Designing a minibinder against bacterial AMP nucleosidase

A tryptophan stands out at this site on bacterial AMP nucleosidase, set in a helix beside serine and asparagine side chains, with further aromatic residues on neighboring helices. A helical minibinder of 74 residues was modelled against this surface. All structures and binding outcomes described here were computed, and none should be taken as an experimental observation.

Target sequence: MEKIVTIFGGAKCREESEEYGQALRLGRLFAERGYTICTGGYLGVMEGASRGAHERGGRVLGITMNQFKSEPNRFLTEKVASAHFYERLQNLIERSAGFVALRGGAGTVTELSLVWNKLQTKVIEPRPLVLLGDFWRRVVQSFQENLVVSEQDVSLLNFVDTPEEAVRIITERVEGKNV

Starting binder: SSLLSILENDSLSEEERVFLFFFMFNTALHRAKNGEDGITFDDLRDFVKEARELQDSDDFNMVLDVMDEMLDAQ

This is the structural model for those sequences.
Amino acid sequence: MEKIVTIFGGAKCREESEEYGQALRLGRLFAERGYTICTGGYLGVMEGASRGAHERGGRVLGITMNQFKSEPNRFLTEKVASAHFYERLQNLIERSAGFVALRGGAGTVTELSLVWNKLQTKVIEPRPLVLLGDFWRRVVQSFQENLVVSEQDVSLLNFVDTPEEAVRIITERVEGKNV
Amino acid sequence: SSLLSILENDSLSEEERVFLFFFMFNTALHRAKNGEDGITFDDLRDFVKEARELQDSDDFNMVLDVMDEMLDAQ
Repeated sequence: MEKIVTIFGGAKCREESEEYGQALRLGRLFAERGYTICTGGYLGVMEGASRGAHERGGRVLGITMNQFKSEPNRFLTEKVASAHFYERLQNLIERSAGFVALRGGAGTVTELSLVWNKLQTKVIEPRPLVLLGDFWRRVVQSFQENLVVSEQDVSLLNFVDTPEEAVRIITERVEGKNV
Repeated sequence: SSLLSILENDSLSEEERVFLFFFMFNTALHRAKNGEDGITFDDLRDFVKEARELQDSDDFNMVLDVMDEMLDAQ
């Protein structure tokens, strides 16, 4: 498996936000370990992670969308354009050895939900899925309390509070498997 | 419970409803692809159509558009 990590997160967070700072740190740390950063290629968390990796000379892959009028962020080293939303989601997931999700809106939860479901149904081989930030624990706890989500399904998720912990989980799983 | 009951669960935030609805939709789609449980792609198209009628969130409608694209790819 090529050393690619996909980072999901909100597109509207400002550079001063906690999410942007965490994304920047993730990008730096992954690039320092030789990982390619993969995102949707636009703003917010996507830009922060792209910038952090770019600053360390890392490869930055953006999975862009032909229908969007916005320009991809200036830190991408490589682009793959998608014609449809589902194609973009497939490209974000299928290339990656692991995933980190930061706080975001409907687009981020859609991406996270798809990866989690693919792992649960075994449509993709086991890969680490890391949820960074306290709000993910509350979201998943709400599902466990109100909806039919098994403890085995929840065990597929790795909850962390820091970029360093996220990087450790991804790299130990990916490099421990002789990537 | 049914996929549509998730949309009516007032104890969940919109993000929580989107997350779970999309997760359950993908499970149902996987079963339909494999011929399991008697669920058909047309059943799922009907669920998406009804989900549009039960809410008017632009963000949720974008997720429903993704679901239509997934069904069209079958």

The binder's second helix laid Phe19 and Phe23 against that tryptophan, target Trp116, while its fourth helix covered target Phe85, Tyr86 and Leu89. Each step made one or two replacements in the best binder so far, called the reference, and was judged against it.

The first step was M70Q, in helix 4, where the methionine rested against target Tyr86. With M70Q, the predicted hold on the target tightened, and the variant became the reference. Glutamine touched the same ring, so the contacts did not explain the gain, although an amide might suit a partly exposed position better.

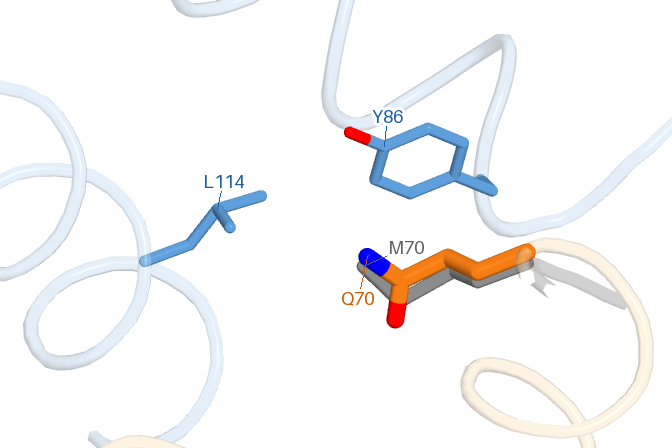
M70Q is shown with the old side chain in gray, the new one in orange, and target Tyr86 and Leu114 in blue. Only one of the repeated predictions is pictured each time, with dashes for its possible hydrogen bonds; only those that persist from model to model count as bonds in the text.

F22S removed a ring in helix 2 that lay across target Thr110, Ser113 and Leu114. With F22S in place, predicted binding fell steeply, and Phe22 stayed. The variant could not be placed reliably on the target; presumably serine was too small and polar to cover this patch.

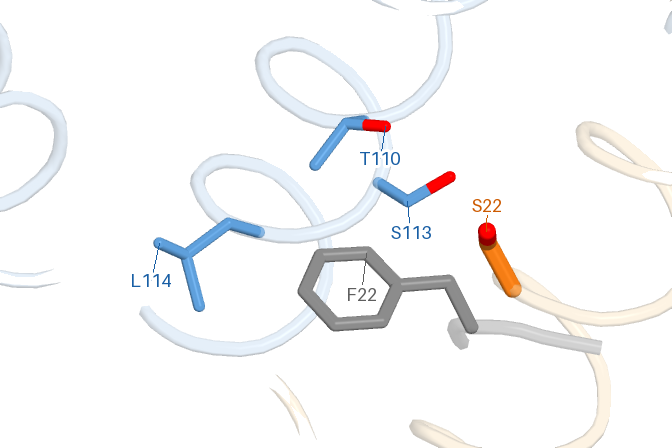
F22S is shown beside target Thr110, Ser113 and Leu114.

E16W, also in helix 2, replaced a glutamate that leaned on target Ser142 and hydrogen-bonded to it. The computed outcome, compared with the reference, was a large loss, and the replacement was dropped. No trustworthy complex emerged, but the indole may have been too bulky for the space.

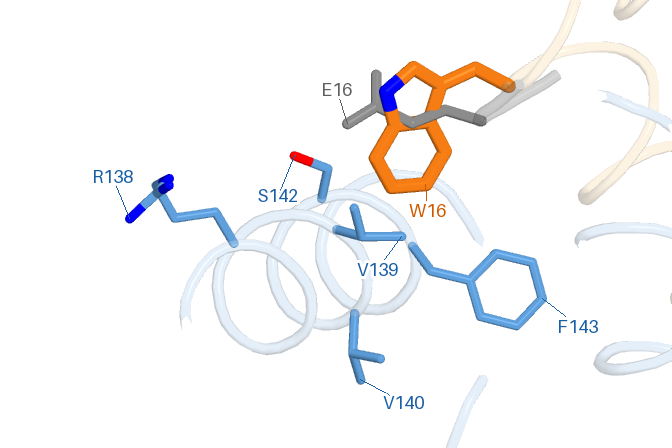
E16W is shown with target Arg138, Val139, Val140, Ser142 and Phe143.

F23N+E69F altered both interface helices. Binder Phe23 had contacted target Trp116, Asn117 and Gln120, with backbone hydrogen bonds to Ser113 and Asn117. Binder Glu69 had touched target His84 and Phe85 and hydrogen-bonded to the backbone of Phe85 and Tyr86. In this binder, the pair sharply reduced predicted binding and was discarded. The binding geometry became uncertain, and either the lost ring or the lost polar group could have been responsible.

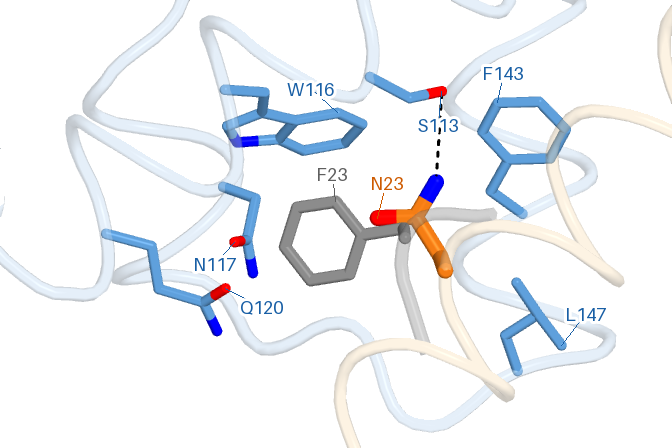
F23N is shown among target Ser113, Trp116, Asn117, Gln120, Phe143 and Leu147.

F23K then replaced only the ring next to target Trp116. Its modelled effect was to weaken binding greatly, so Phe23 was retained. Again there was no dependable structure. Lysine, like asparagine, lacks a broad nonpolar face, which this position probably needed.

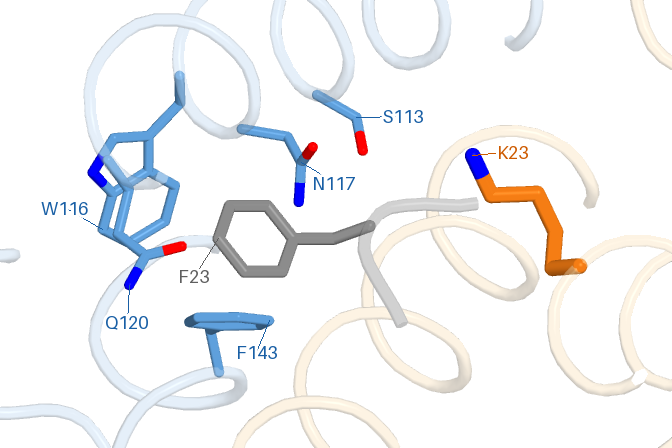
F23K is laid onto the earlier design's pose, near target Ser113, Trp116, Asn117, Gln120 and Phe143.

Next came N9Q+E16R. Asn9, in a binder loop, had hydrogen-bonded to target Asn146, and Glu16 to target Ser142. Predicted affinity worsened severely, and neither replacement was kept. The complex was too uncertain to interpret. Arginine and tryptophan might both have crowded position 16, but a contribution from N9Q could not be excluded.

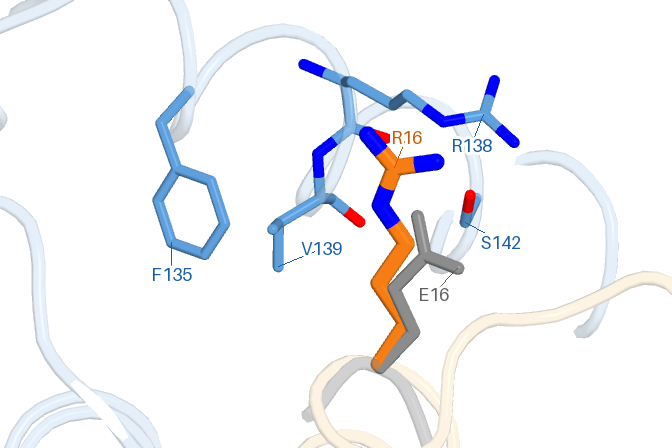
E16R is laid onto the earlier design's pose, near target Phe135, Arg138, Val139 and Ser142.

N9H+F22L changed the same partner of target Asn146, along with the ring covering target Thr110, Ser113 and Leu114. With this pair, the modelled hold loosened drastically, and the reference stood. No convincing arrangement was found. Leucine, like serine, may have left too much of the patch uncovered, though it was never tested alone.

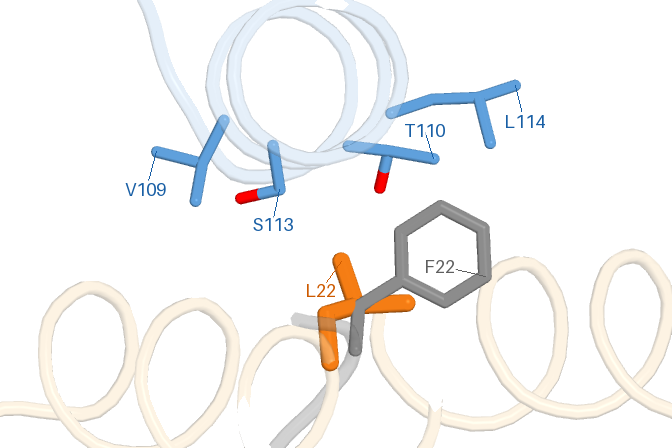
F22L is shown with target Val109, Thr110, Ser113 and Leu114.

L20A+E69Q shortened a helix 2 leucine that touched target Phe143 and Leu147, and neutralized the glutamate beside target His84, Phe85 and Tyr86. With both in place, predicted binding rose, and both were carried forward. Ala20 still reached the leucine's partners, although binder Met24 lost target Leu147. Gln69 hydrogen-bonded to target His84 and kept the bond to the Tyr86 backbone, but let go of Phe85. Either relief of crowding or the new hydrogen bond could have helped.

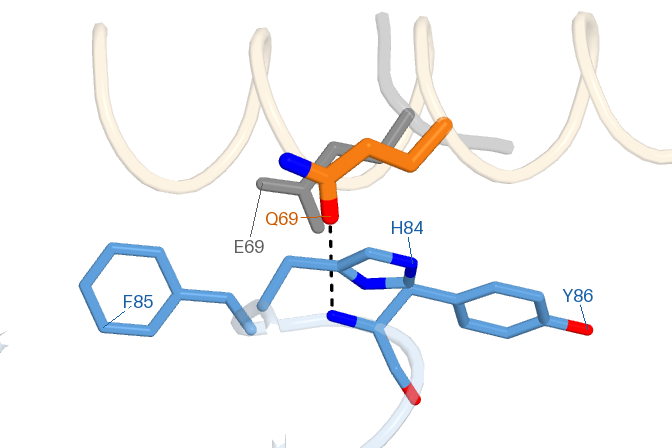
E69Q is shown beside target His84, Phe85 and Tyr86.

F19L trimmed a helix 2 ring nestled among target Val109, Leu112, Ser113, Trp116 and Phe143. Against the reference, the predicted outcome was a wash, and Phe19 remained. Leucine kept these partners except Leu112, as well as the backbone hydrogen bond to Ser113. Elsewhere, binder Glu16 gained contact with target Ser142, and binder Val63 lost target Thr110. A sizeable aliphatic side chain apparently sufficed here.

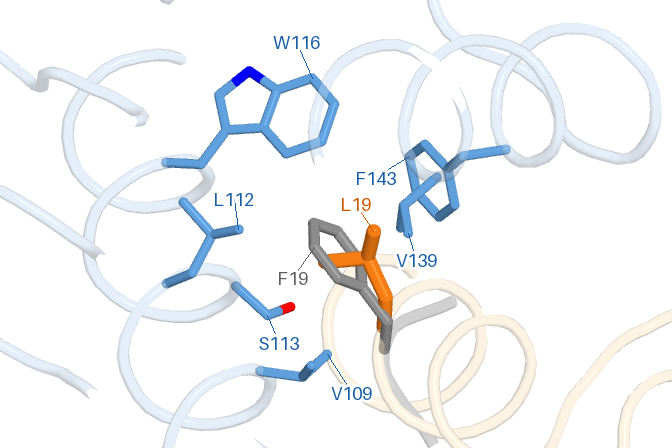
F19L is shown among target Val109, Leu112, Ser113, Trp116, Val139 and Phe143.

S11Q replaced a loop serine that hydrogen-bonded to target Asn146. In this binder, it did not appreciably alter computed binding and was not adopted. Glutamine found no lasting partner on the target, suggesting that the serine's bond had contributed little.

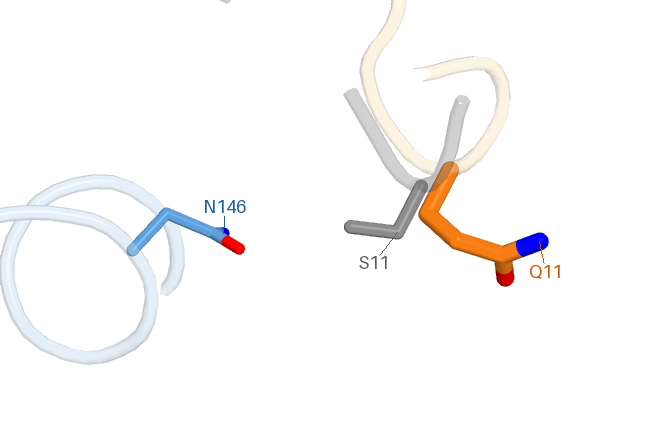
S11Q is shown near target Asn146.

Q70M returned the glutamine on target Tyr86 to methionine. What this did in the model was weaken binding, so Gln70 stayed. Methionine still met the tyrosine, but binder Val66 lost that ring and binder Phe19 lost target Phe143. The result agreed with the first step and hinted that position 70 influenced how the whole binder sat.

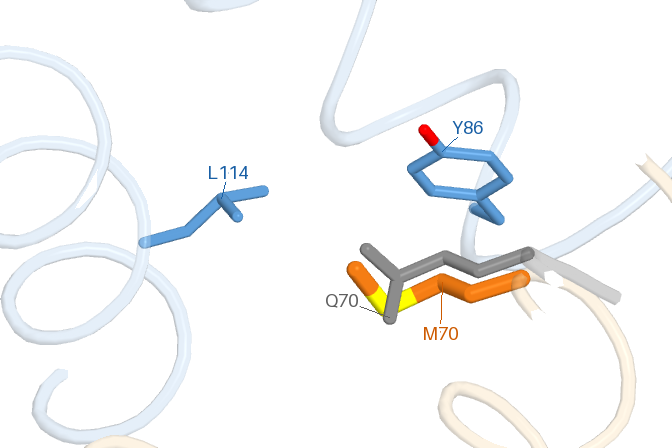
Q70M is shown with target Tyr86 and Leu114.

The next step was E15R, early in helix 2, where the glutamate touched target Val109. Expected affinity worsened, and the replacement was set aside. Arginine reached target Gly105, Val109 and Phe135 and hydrogen-bonded to the Gly104 backbone, while binder Met24 regained target Leu147. However, its positive charge came close to target Arg103, and repulsion plausibly outweighed the added contacts.

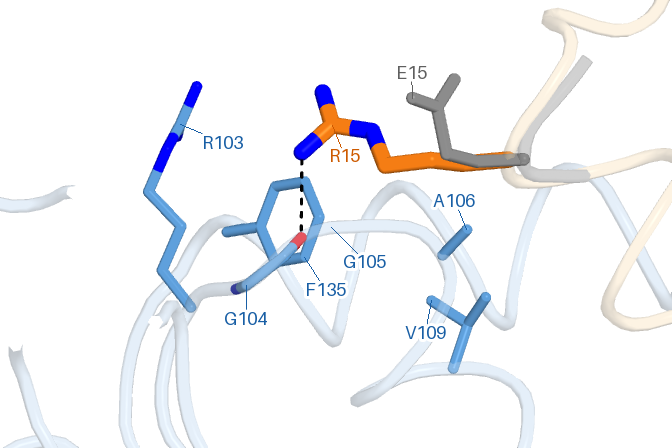
E15R is shown with target Arg103, Gly104, Gly105, Ala106, Val109 and Phe135.

N9T+M62F changed the loop asparagine, by then only grazing target Asn146, and a helix 4 methionine lying on target Phe85. With these replacements, the predicted hold loosened, and the reference was kept. Thr9 likewise just brushed its partner. Phe62 retained target Phe85 and added Thr110, but binder Phe19 lost target Phe143. The rigid ring may have shifted the binder, although the two effects could not be separated.

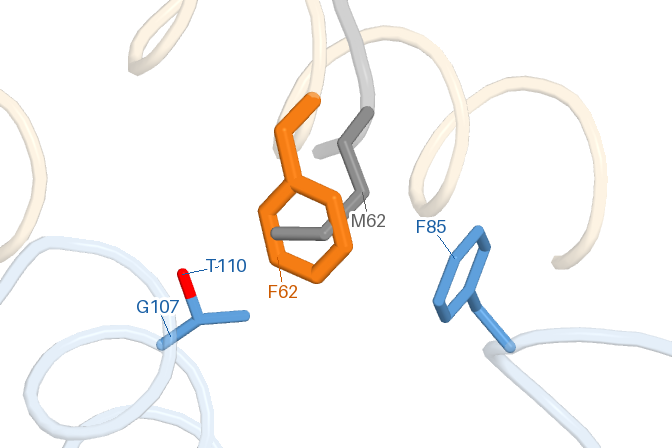
M62F is shown beside target Phe85, Gly107 and Thr110.

E15L revisited the glutamate against target Val109. With leucine in place, computed binding rose, giving a new reference. Leu15 settled on target Gly105 and Ala106, and binder Met62 also reached Ala106, while binder Ala20 lost target Leu147. An uncharged, nonpolar side chain probably suited this surface better than either glutamate or arginine.

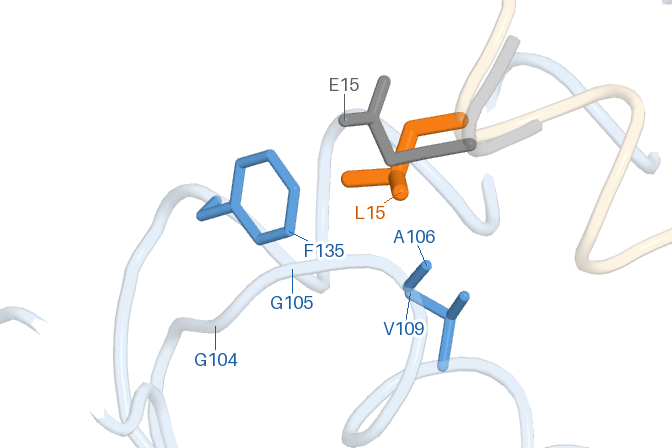
E15L is shown with target Gly104, Gly105, Ala106, Val109 and Phe135.

L64Y replaced a helix 4 leucine that had no persistent contact with the target. The predicted outcome relative to the reference was a gain, and the tyrosine was kept. It made no lasting contact either, but binder Gln69 acquired a hydrogen bond to the backbone of target Phe85. The benefit was presumably indirect, and the contacts did not reveal its mechanism.

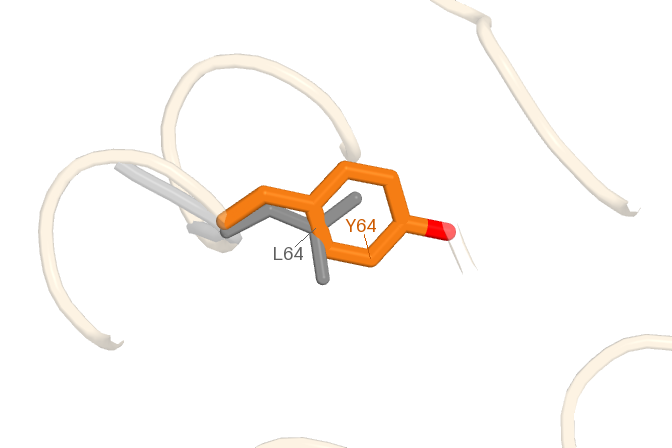
L64Y is shown with no target residue close enough to be drawn.

That variant was the best overall, carrying E15L+L20A+L64Y+E69Q+M70Q. It was predicted to bind far better than the starting binder, with a confidently modelled interface.

Final binder: SSLLSILENDSLSELERVFAFFFMFNTALHRAKNGEDGITFDDLRDFVKEARELQDSDDFNMVYDVMDQQLDAQ

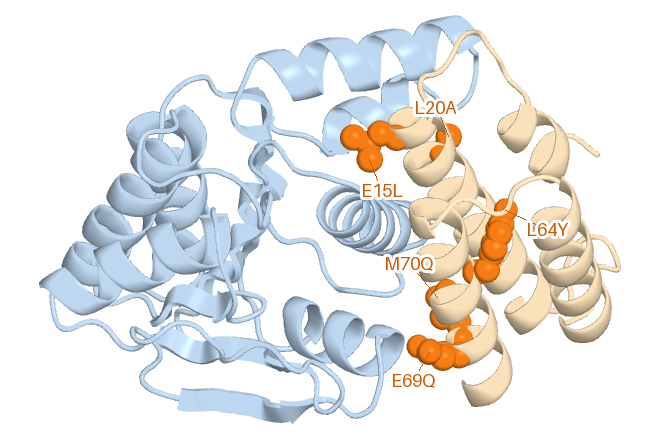
The final complex is shown with the target in pale blue, the binder in pale orange, and side chains that differ from the start as orange spheres.

For this target, the predictions favored a nonpolar face on binder helix 2, with Phe22 over target Thr110, Ser113 and Leu114, Phe23 against target Trp116, and phenylalanine or leucine at position 19. Around that core they preferred leucine at 15, near target Gly105 and Ala106, and retained glutamate at 16. On helix 4 they favored glutamine at 70 against target Tyr86 and tyrosine at the noncontacting position 64. Glutamine at 69, hydrogen-bonded to target His84 and the adjoining backbone, was favored in combination with alanine at 20. They argued against small or polar substitutes for the rings at 22 and 23, bulky residues at 16, and positive charge near target Arg103.